# Mutations in a nanobody against the ThiS protein

The target is the thiamine biosynthesis protein ThiS from Chloroflexota.

Target sequence: MISLKVNGKIQEIQEGKTIYELIIGYGLTTKYLAVAHNGEIIDSNQFNTITLSDGDNLEIVQPVGGG

Starting nanobody, numbered sequentially from its first residue: EVQLVESGGGLVQAGGFLRLSCELRGSTFSIYPSAWFRQAPGKEREFVAGMNEFRVYEEFVKGRFTISRDNAKSTVYLQMSSLKPEDTAIYFCARSTKGGFPDLEELFDYWGRGTQVTVSS

A model of the two together, with the target as the first chain:
């Protein structure tokens, strides 16, 4: 188990999970999501290639039109 | 009819512990997100802990509270330890019919009536 922050909340997950798997674990699709991983914006094609580590910081937002 | 029934609140001294329970009645077990929120007098309701496939905690929890679930009983728990007077609040459980971030109040369609937790110094 590892611990990381997602949108300022403490998240516990099994080690070896990718950003994609985290998003799916929330019951979300990857459409219309903006993700920053440790301050770096991540393209959606990278979601399933980046493995989460203990102490990581994720910001996940759903950008709205005009916003 | 779907109902959420909280129990386990009460009066406890600082440093003490409580276990809150939230039973879903009127439906079968679901994988929907579940969460605990709390509201102290004169304050906005705030997220405490949530659960779907993963466990999620607000930072003020600092390892003192643990959310868990018993799917066979359709019940979600909040194990509270090292309680502080600032934890005094009404604790509400909530359940969603869809996926999403469990710290967002707008996600949740079903809310319990709340259970009072009072922590004396």
């Amino acid at each position: 188990m590892i611990s990381l922050k997602v949108n300022g909340k403490i998240q516990e997950i099994q080690e070896g999970k990718t950003i994609y798997e985290l998003i799916i674990g929330y019951g979300l699709t990857t459409k219309y999501l903006a993700v920053a991983h440790n301050g770096e914006i991540i393209d959606s094609n990278q979601f399933n290639t980046i493995t989460l580590s203990d102490g990581d910081n994720l910001e996940i937002v759903q950008p709205v039109g005009g916003g | 009819e779907v109902q959420l029934v909280e129990s386990g609140g009460g009066l406890v001294q600082a440093g003490g512990f409580l276990r809150l329970s939230c039973e879903l009645r009127g439906s079968t077990f679901s994988i929907y997100p579940s969460a605990w929120f709390r509201q102290a007098p004169g304050k906005e309701r705030e997220f405490v802990a949530g659960m779907n496939e993963f466990r999620v905690y607000e930072e003020f929890v600092k390892g003192r509270f643990t959310i868990s679930r018993d799917n066979a009983k359709s019940t979600v728990y909040l194990q509270m330890s090292s309680l502080k007077p600032e934890d005094t609040a009404i604790y509400f459980c909530a359940r969603s019919t869809k996926g999403g971030f469990p710290d967002l109040e707008e996600l949740f369609d079903y809310w319990g009536r709340g259970t009072q937790v009072t922590v004396s110094s």

Every structure and every effect on binding described here was computed by a structure prediction model that scores interfaces; none was measured.

1. With Tyr57Arg, the predicted association of this binder with the target seemed to deteriorate badly, so the starting design remained the parent. Tyr57 sits in CDR2, where its backbone hydrogen-bonded to the backbone of the target's Ile10 and its side chain packed against the target's Glu12. The model could not place the mutant reliably, so Arg57's own contacts are unknown. The loss of tyrosine's aromatic ring may have mattered.

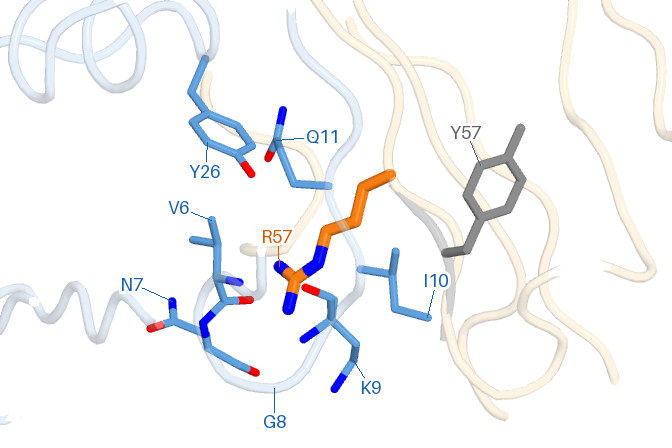
Close-up of Tyr57Arg laid onto the earlier design's pose, with the old side chain gray, the new one orange and target residues, including Lys9, Ile10 and Gln11, blue. Throughout, dashed lines are the polar contacts of just the one model drawn; the discussion ignores those that don't recur across predictions.

2. If I had to sum up Arg55Ser/Glu58Leu/Gly99Tyr/Phe101Gly in a word, it'd be worse, and by a wide predicted margin. The parent was kept. In CDR2, Arg55 had paired backbone to backbone with the target's Glu12, and Glu58 had formed a salt bridge with the target's Lys9. In CDR3, Gly99 had only grazed the target, while Phe101 had packed on its Tyr26, Leu28 and Ile60. No dependable pose emerged. Uncharged Leu58 could not have kept the salt bridge, and Gly101 has no side chain to replace the phenyl ring, but the four effects cannot be separated.

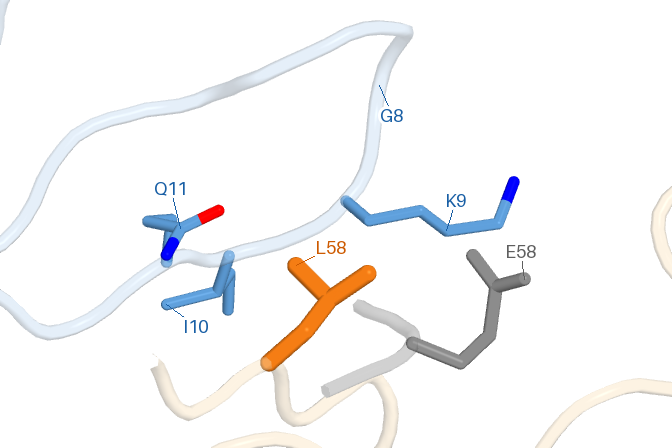
Close-up of Glu58Leu laid onto the earlier design's pose, near the target's Lys9, Ile10 and Gln11.

3. Per the model, Thr28Ile/Glu58Asp/Asp103Phe probably lowered affinity for the target, though less drastically than the first two mutants. The parent was unchanged. Residue 28, in CDR1, made no lasting contact before or after. In CDR2, Asp58 lost the contact with the target's Lys9 that Glu58 had made. In CDR3, residue 103 switched from Lys9 to the target's Tyr26, while neighboring Gly100 and Pro102 lost their own contacts with Tyr26. The missing charge pair with Lys9 may have contributed, but the mutations were not tested apart.

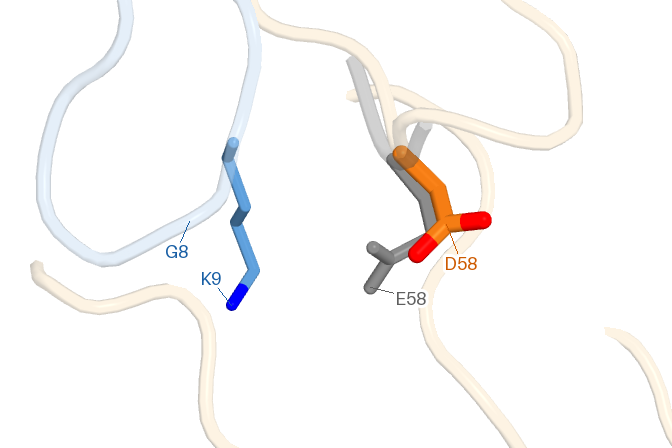
Close-up of Glu58Asp, with the target's Gly8 and Lys9.

4. If Asn52Ser/Arg55Lys/Tyr57Ile were tested, it should come out far behind the parent, which therefore stayed in place. All three positions are in CDR2. Asn52 had packed on the target's Tyr26, while Arg55 and Tyr57 had made backbone hydrogen bonds to the target's Glu12 and Ile10. The new arrangement could not be modelled with confidence. Isoleucine lacks tyrosine's aromatic ring, a possible factor here as in the first mutant, but the other two mutations blur the picture.

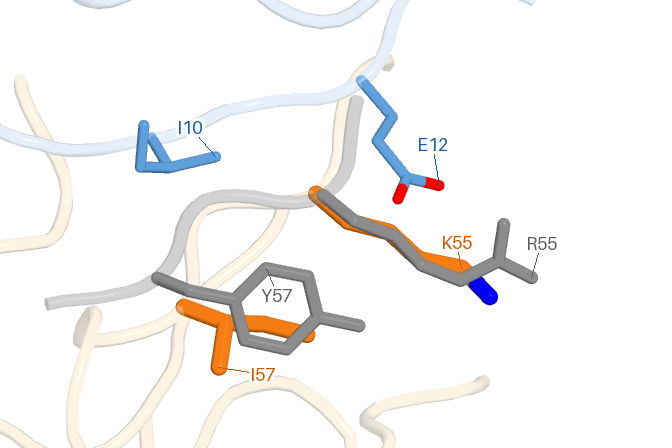
Close-up of Tyr57Ile and Arg55Lys, with the target's Ile10 and Glu12.

5. The model said that Tyr57Phe/Glu59Tyr/Gly100Ser/Pro102Met greatly weakened the interface with the target, and the parent held its place. Tyr57 and Glu59 lie in CDR2, and Glu59 had formed a salt bridge with the target's Lys5. Gly100 and Pro102 lie in CDR3, and both had contacted the target's Tyr26, Gly100 through its backbone and Pro102 by packing. The mutant gave no trustworthy pose. Tyr59 carries no negative charge to pair with Lys5, which is one plausible cost among four changes.

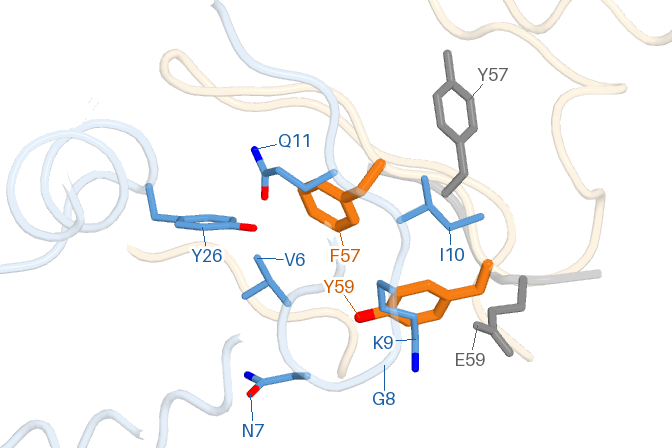
Close-up of Glu59Tyr and Tyr57Phe laid onto the earlier design's pose, near the target's Lys9, Ile10 and Tyr26.

6. With Phe54Ser/Gly99Arg/Gly100Leu/Phe101Leu, the predicted association with the target seemed to deteriorate severely. The parent was retained. Phe54, in CDR2, had packed on the target's Gln11, Ile13, Leu22 and Gly25. The other three positions are in CDR3, facing the area around the target's Tyr26. The mutant's placement was too uncertain to read. Serine is small and polar, so it probably could not fill in for Phe54 beside Ile13 and Leu22, although the CDR3 changes may share the blame.

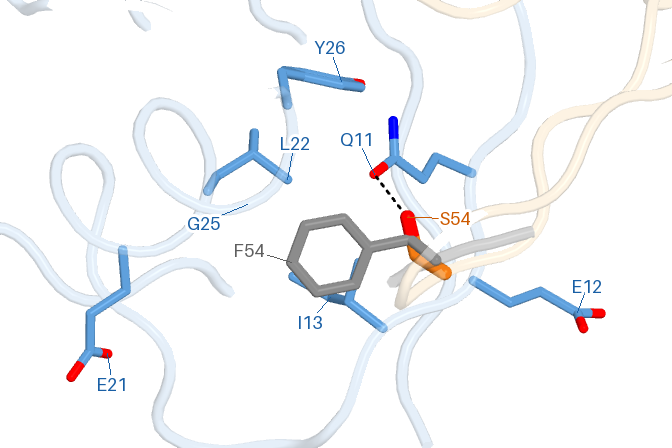
Close-up of Phe54Ser, with target residues including Ile13, Leu22 and Gly25.

7. If I had to sum up Asn52Leu in a word, it'd be worse, according to the prediction, and the parent did not change. This CDR2 residue packed on the target's Tyr26 both before and after the mutation. The binder's Val56 even gained a contact with the same tyrosine. Leucine swaps a polar side chain for a greasy one, but the contacts do not show why that should have hurt.

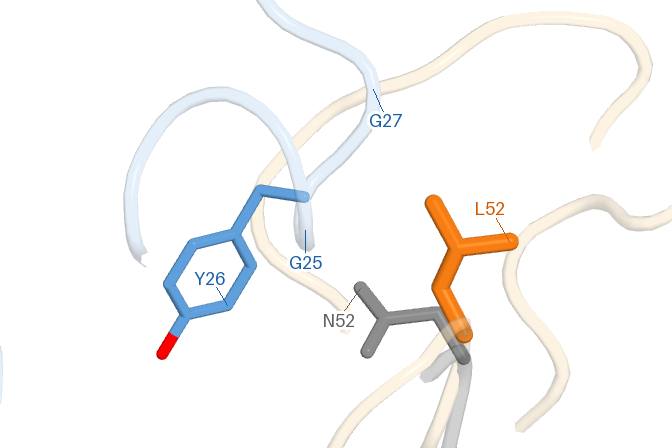
Close-up of Asn52Leu, with the target's Gly25, Tyr26 and Gly27.

8. Per the model, Asn52Ser/Glu53Asp/Arg55Lys probably lowered affinity for the target, so the parent carried on. All three mutations fall in CDR2. Ser52 exchanged packing on the target's Tyr26 for a side-chain hydrogen bond to the backbone of the target's Gly25. Asp53 still packed on Gly25, and Lys55 kept the backbone pairing with the target's Glu12. Elsewhere, the binder's Asp103 gained a salt bridge with the target's Lys9. With so much preserved, the contacts leave the decline unexplained.

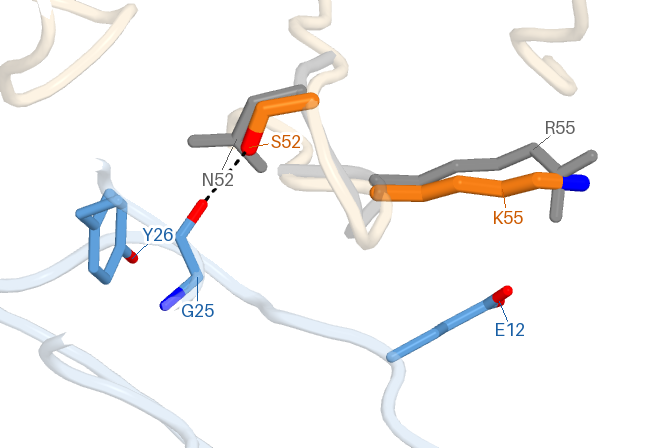
Close-up of Arg55Lys and Asn52Ser, with the target's Glu12, Gly25 and Tyr26.

9. If Ser96Ala/Gly99Leu/Asp103Trp were tested, it should come out ahead of the parent, and it became the new parent. All three positions are in CDR3. Residue 96 touched nothing on the target in either version. Leu99 packed on the target's Gly27, which Gly99 had only skimmed. Asp103 had packed on the target's Lys9 alone, whereas Trp103 packed on Val6, Asn7, Lys9 and Tyr26. Tryptophan's large aromatic surface probably helped, but the credit belongs to the set.

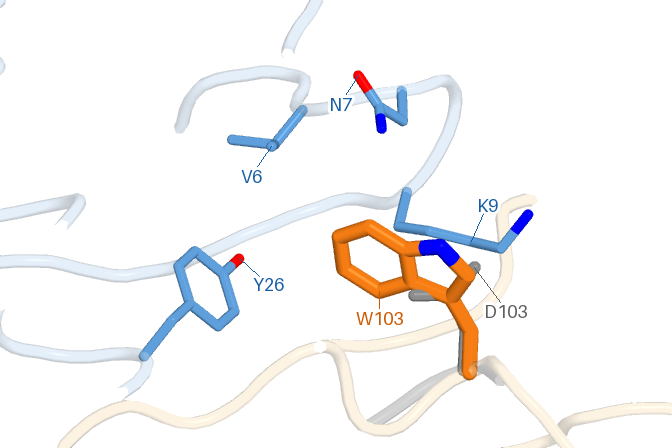
Close-up of Asp103Trp, with the target's Val6, Asn7, Lys9 and Tyr26.

10. The model said that Phe54Leu/Tyr57Phe/Glu58Arg/Leu99Tyr weakened the interface with the target by a large margin. The parent from mutant 9 was kept. The first three positions are in CDR2 and the last is in CDR3. Glu58 had held its salt bridge with the target's Lys9, and Leu99 had packed on Gly27. No pose could be relied on. Arg58 would set a positive charge against positive Lys9, a likely problem, though not one that can be isolated here.

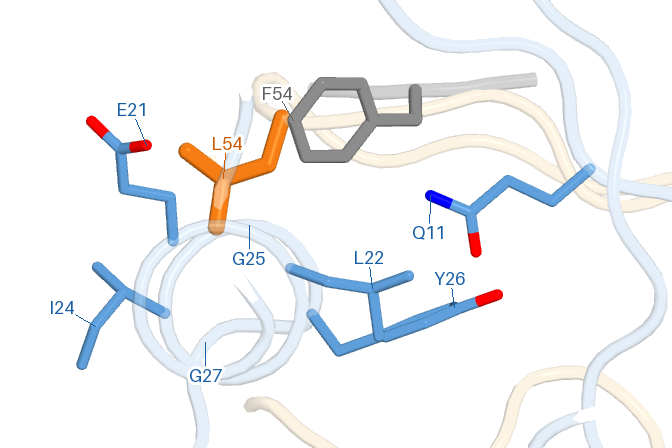
Close-up of Phe54Leu laid onto the earlier design's pose, near the target's Leu22, Gly25 and Tyr26.

11. With Pro102Val, the predicted association with the target seemed to deteriorate sharply, and the parent was not replaced. Pro102, in CDR3, had packed on the target's Tyr26, but Val102 found no stable contact. The damage spread: the binder's Trp103 lost Val6 and Asn7 of the target, and its Val56 lost Tyr26. Both side chains are nonpolar, so greasiness alone does not explain the drop. Proline's more rigid backbone may have helped hold the loop.

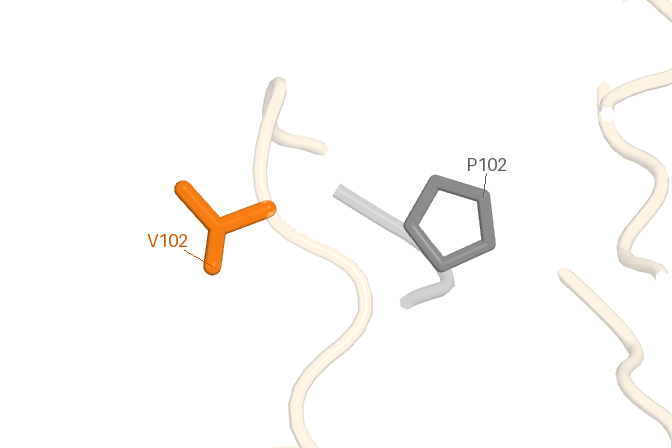
Close-up of Pro102Val, with the old binder laid onto the new pose and no target residue near enough to be drawn.

12. If I had to sum up Phe54Tyr/Tyr57Asn/Pro102Gly in a word, it'd be worse, with a large predicted loss. The parent stood. Phe54 and Tyr57 are in CDR2, and Pro102 is in CDR3 against the target's Tyr26. The model reached no firm pose. Tyr54 keeps an aromatic ring but adds a polar hydroxyl, while Asn57 and Gly102 remove a ring and a rigid residue. Any of these could have contributed.

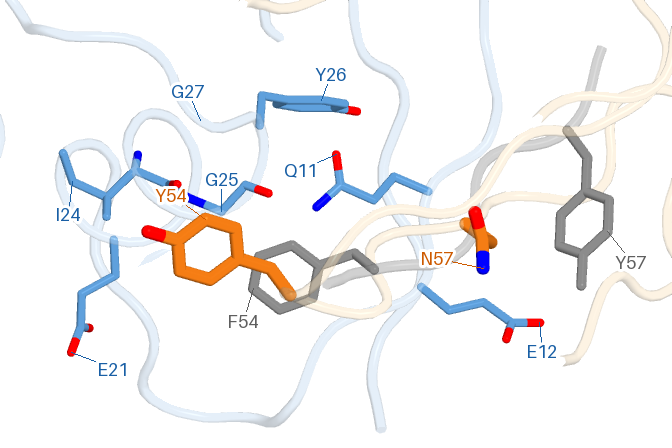
Close-up of Phe54Tyr and Tyr57Asn laid onto the earlier design's pose, near target residues including Gln11, Glu12 and Gly25.

13. Per the model, Tyr57Asp probably lowered affinity for the target a great deal, so the parent persisted. In this parent, Tyr57 of CDR2 still made its backbone hydrogen bond with the target's Ile10. The mutant's pose was unreliable. Arginine and aspartate carry opposite charges, yet each failed here in the predictions as a single mutation. Losing the aromatic ring therefore fits both results better than charge does.

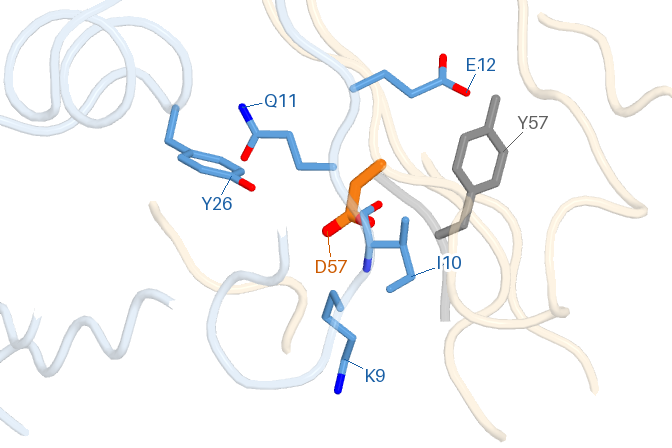
Close-up of Tyr57Asp laid onto the earlier design's pose, near the target's Lys9, Ile10 and Glu12.

14. If Trp103Phe were tested, it should come out far behind the parent, which was left as it was. Trp103, in CDR3, had packed on the target's Val6, Asn7, Lys9 and Tyr26, while Phe103 kept no steady contact with any of them. Phenylalanine is also aromatic but smaller, so the size of the tryptophan ring system was probably important.

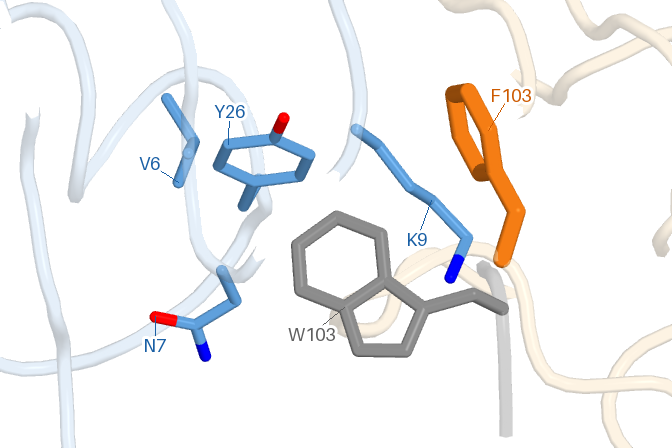
Close-up of Trp103Phe, with the target's Val6, Asn7, Lys9 and Tyr26.

15. The model said that Phe29Ser/Asn52Leu/Glu58Asp/Phe101Leu strengthened the interface with the target, and this mutant became the parent. Residue 29, in CDR1, did not touch the target in either form. In CDR2, Leu52 lost the side-chain hydrogen bond that Asn52 had made to Gly25's backbone, while Asp58 kept the salt bridge with the target's Lys9. In CDR3, Leu101 packed on Tyr26 alone, giving up Leu28, Ile60 and Gln62. Phe54 shifted toward the target's Glu12 and Gln14, and Arg55's backbone gained a hydrogen bond to Gln11. The contacts do not reveal which mutation helped.

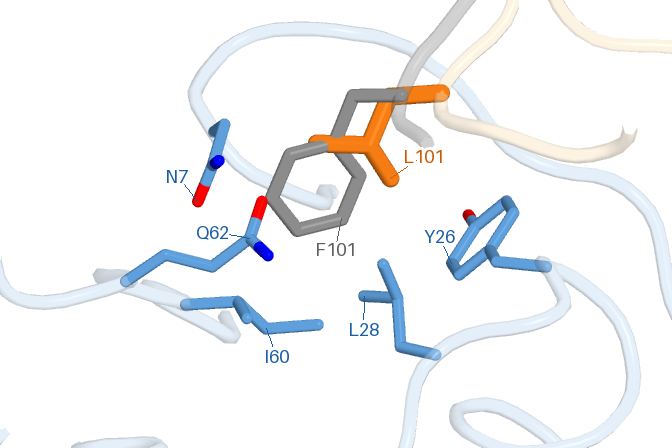
Close-up of Phe101Leu, with target residues including Tyr26, Leu28 and Ile60.

16. With Leu99Gly, the predicted association with the target seemed to improve, and the mutant became the parent. This restored the original CDR3 glycine. Gly99 only brushed the target, giving up Leu99's packing on Gly27. In exchange, the binder's Glu53 packed on the target's Gly25 and paired with it backbone to backbone, and Leu52 packed on Tyr26. The smaller residue may have let the neighboring loop settle closer.

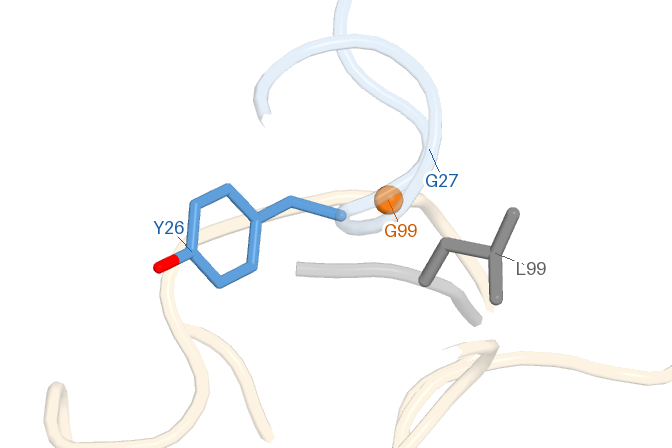
Close-up of Leu99Gly, with the target's Tyr26 and Gly27.

17. If I had to sum up Asp58Tyr in a word, it'd be worse, and heavily so by prediction. The parent was untouched. Asp58, in CDR2, had formed a salt bridge with the target's Lys9, which Tyr58 merely grazed. The binder's Lys62 gained packing on the target's Ile10 and Glu12, but Glu53 lost its backbone pairing with Gly25. Replacing a negative charge with a neutral ring beside Lys9 probably accounts for part of the loss.

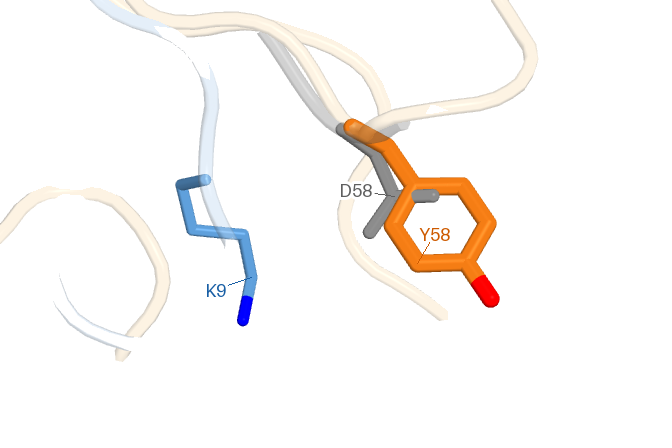
Close-up of Asp58Tyr, with the target's Lys9.

18. Per the model, Phe54Asn/Val56Leu/Tyr57Asp probably lowered affinity for the target by a wide margin, leaving the parent in place. All three positions are in CDR2. Phe54 had packed on the target's Ile13, Gln14, Leu22 and Gly25, Val56 on Lys9 and Gln11, and Tyr57 on Glu12. The pose could not be trusted. Polar Asn54 suits the greasy Ile13 and Leu22 poorly, and Tyr57Asp had already looked harmful alone.

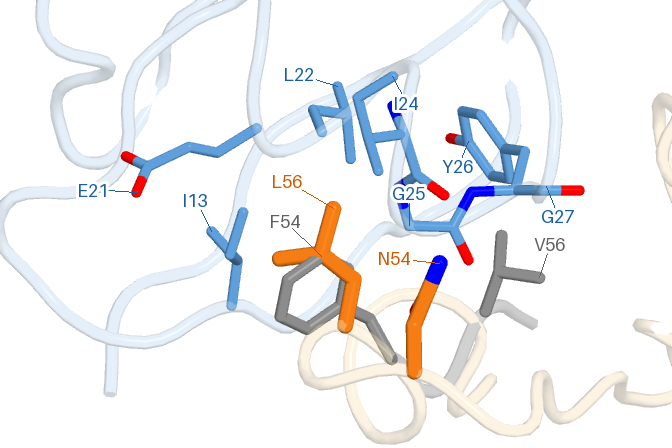
Close-up of Phe54Asn and Val56Leu laid onto the earlier design's pose, near the target's Ile13, Leu22 and Gly25.

The best design overall was mutant 16, predicted to be far better than the start. It differs from the starting nanobody by Phe29Ser, Asn52Leu, Glu58Asp, Ser96Ala, Phe101Leu and Asp103Trp.

Final design: EVQLVESGGGLVQAGGFLRLSCELRGSTSSIYPSAWFRQAPGKEREFVAGMLEFRVYDEFVKGRFTISRDNAKSTVYLQMSSLKPEDTAIYFCARATKGGLPWLEELFDYWGRGTQVTVSS

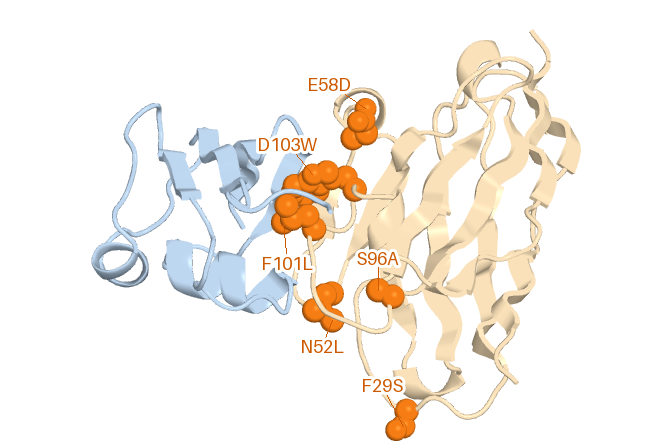
The whole final complex, with the target pale blue, the binder pale orange and the side chains that differ from the start shown as orange spheres.

What do the predictions favor against this target? In CDR2, they favor tyrosine at 57: both single replacements were strongly disfavored, and so was every set that changed it. An acidic residue at 58 suits the target's Lys9. Aspartate served in the final design, though it lost that contact in one earlier set, and tyrosine was poor when tried alone. Phenylalanine at 54 fits beside the target's Ile13 and Leu22. Serine, leucine, tyrosine and asparagine there all accompanied large losses, but never as single mutations. Position 52 depends on context: leucine looked worse alone in the starting design, yet it belongs to the best one.

In CDR3, the predictions favor tryptophan at 103, where phenylalanine was much weaker, and proline at 102, where valine was. Glycine at 99 beat leucine in the later background. Leucine at 101 appeared in both a losing and a winning set, so a greasy side chain seems acceptable there, but its own effect is unknown.

The things to avoid are losing the negative charge facing Lys9, trimming the large aromatic residue at 103, and disturbing Tyr57 or Pro102. Contact lists deserve caution too, since some mutants kept most of their contacts and were still predicted to bind less well.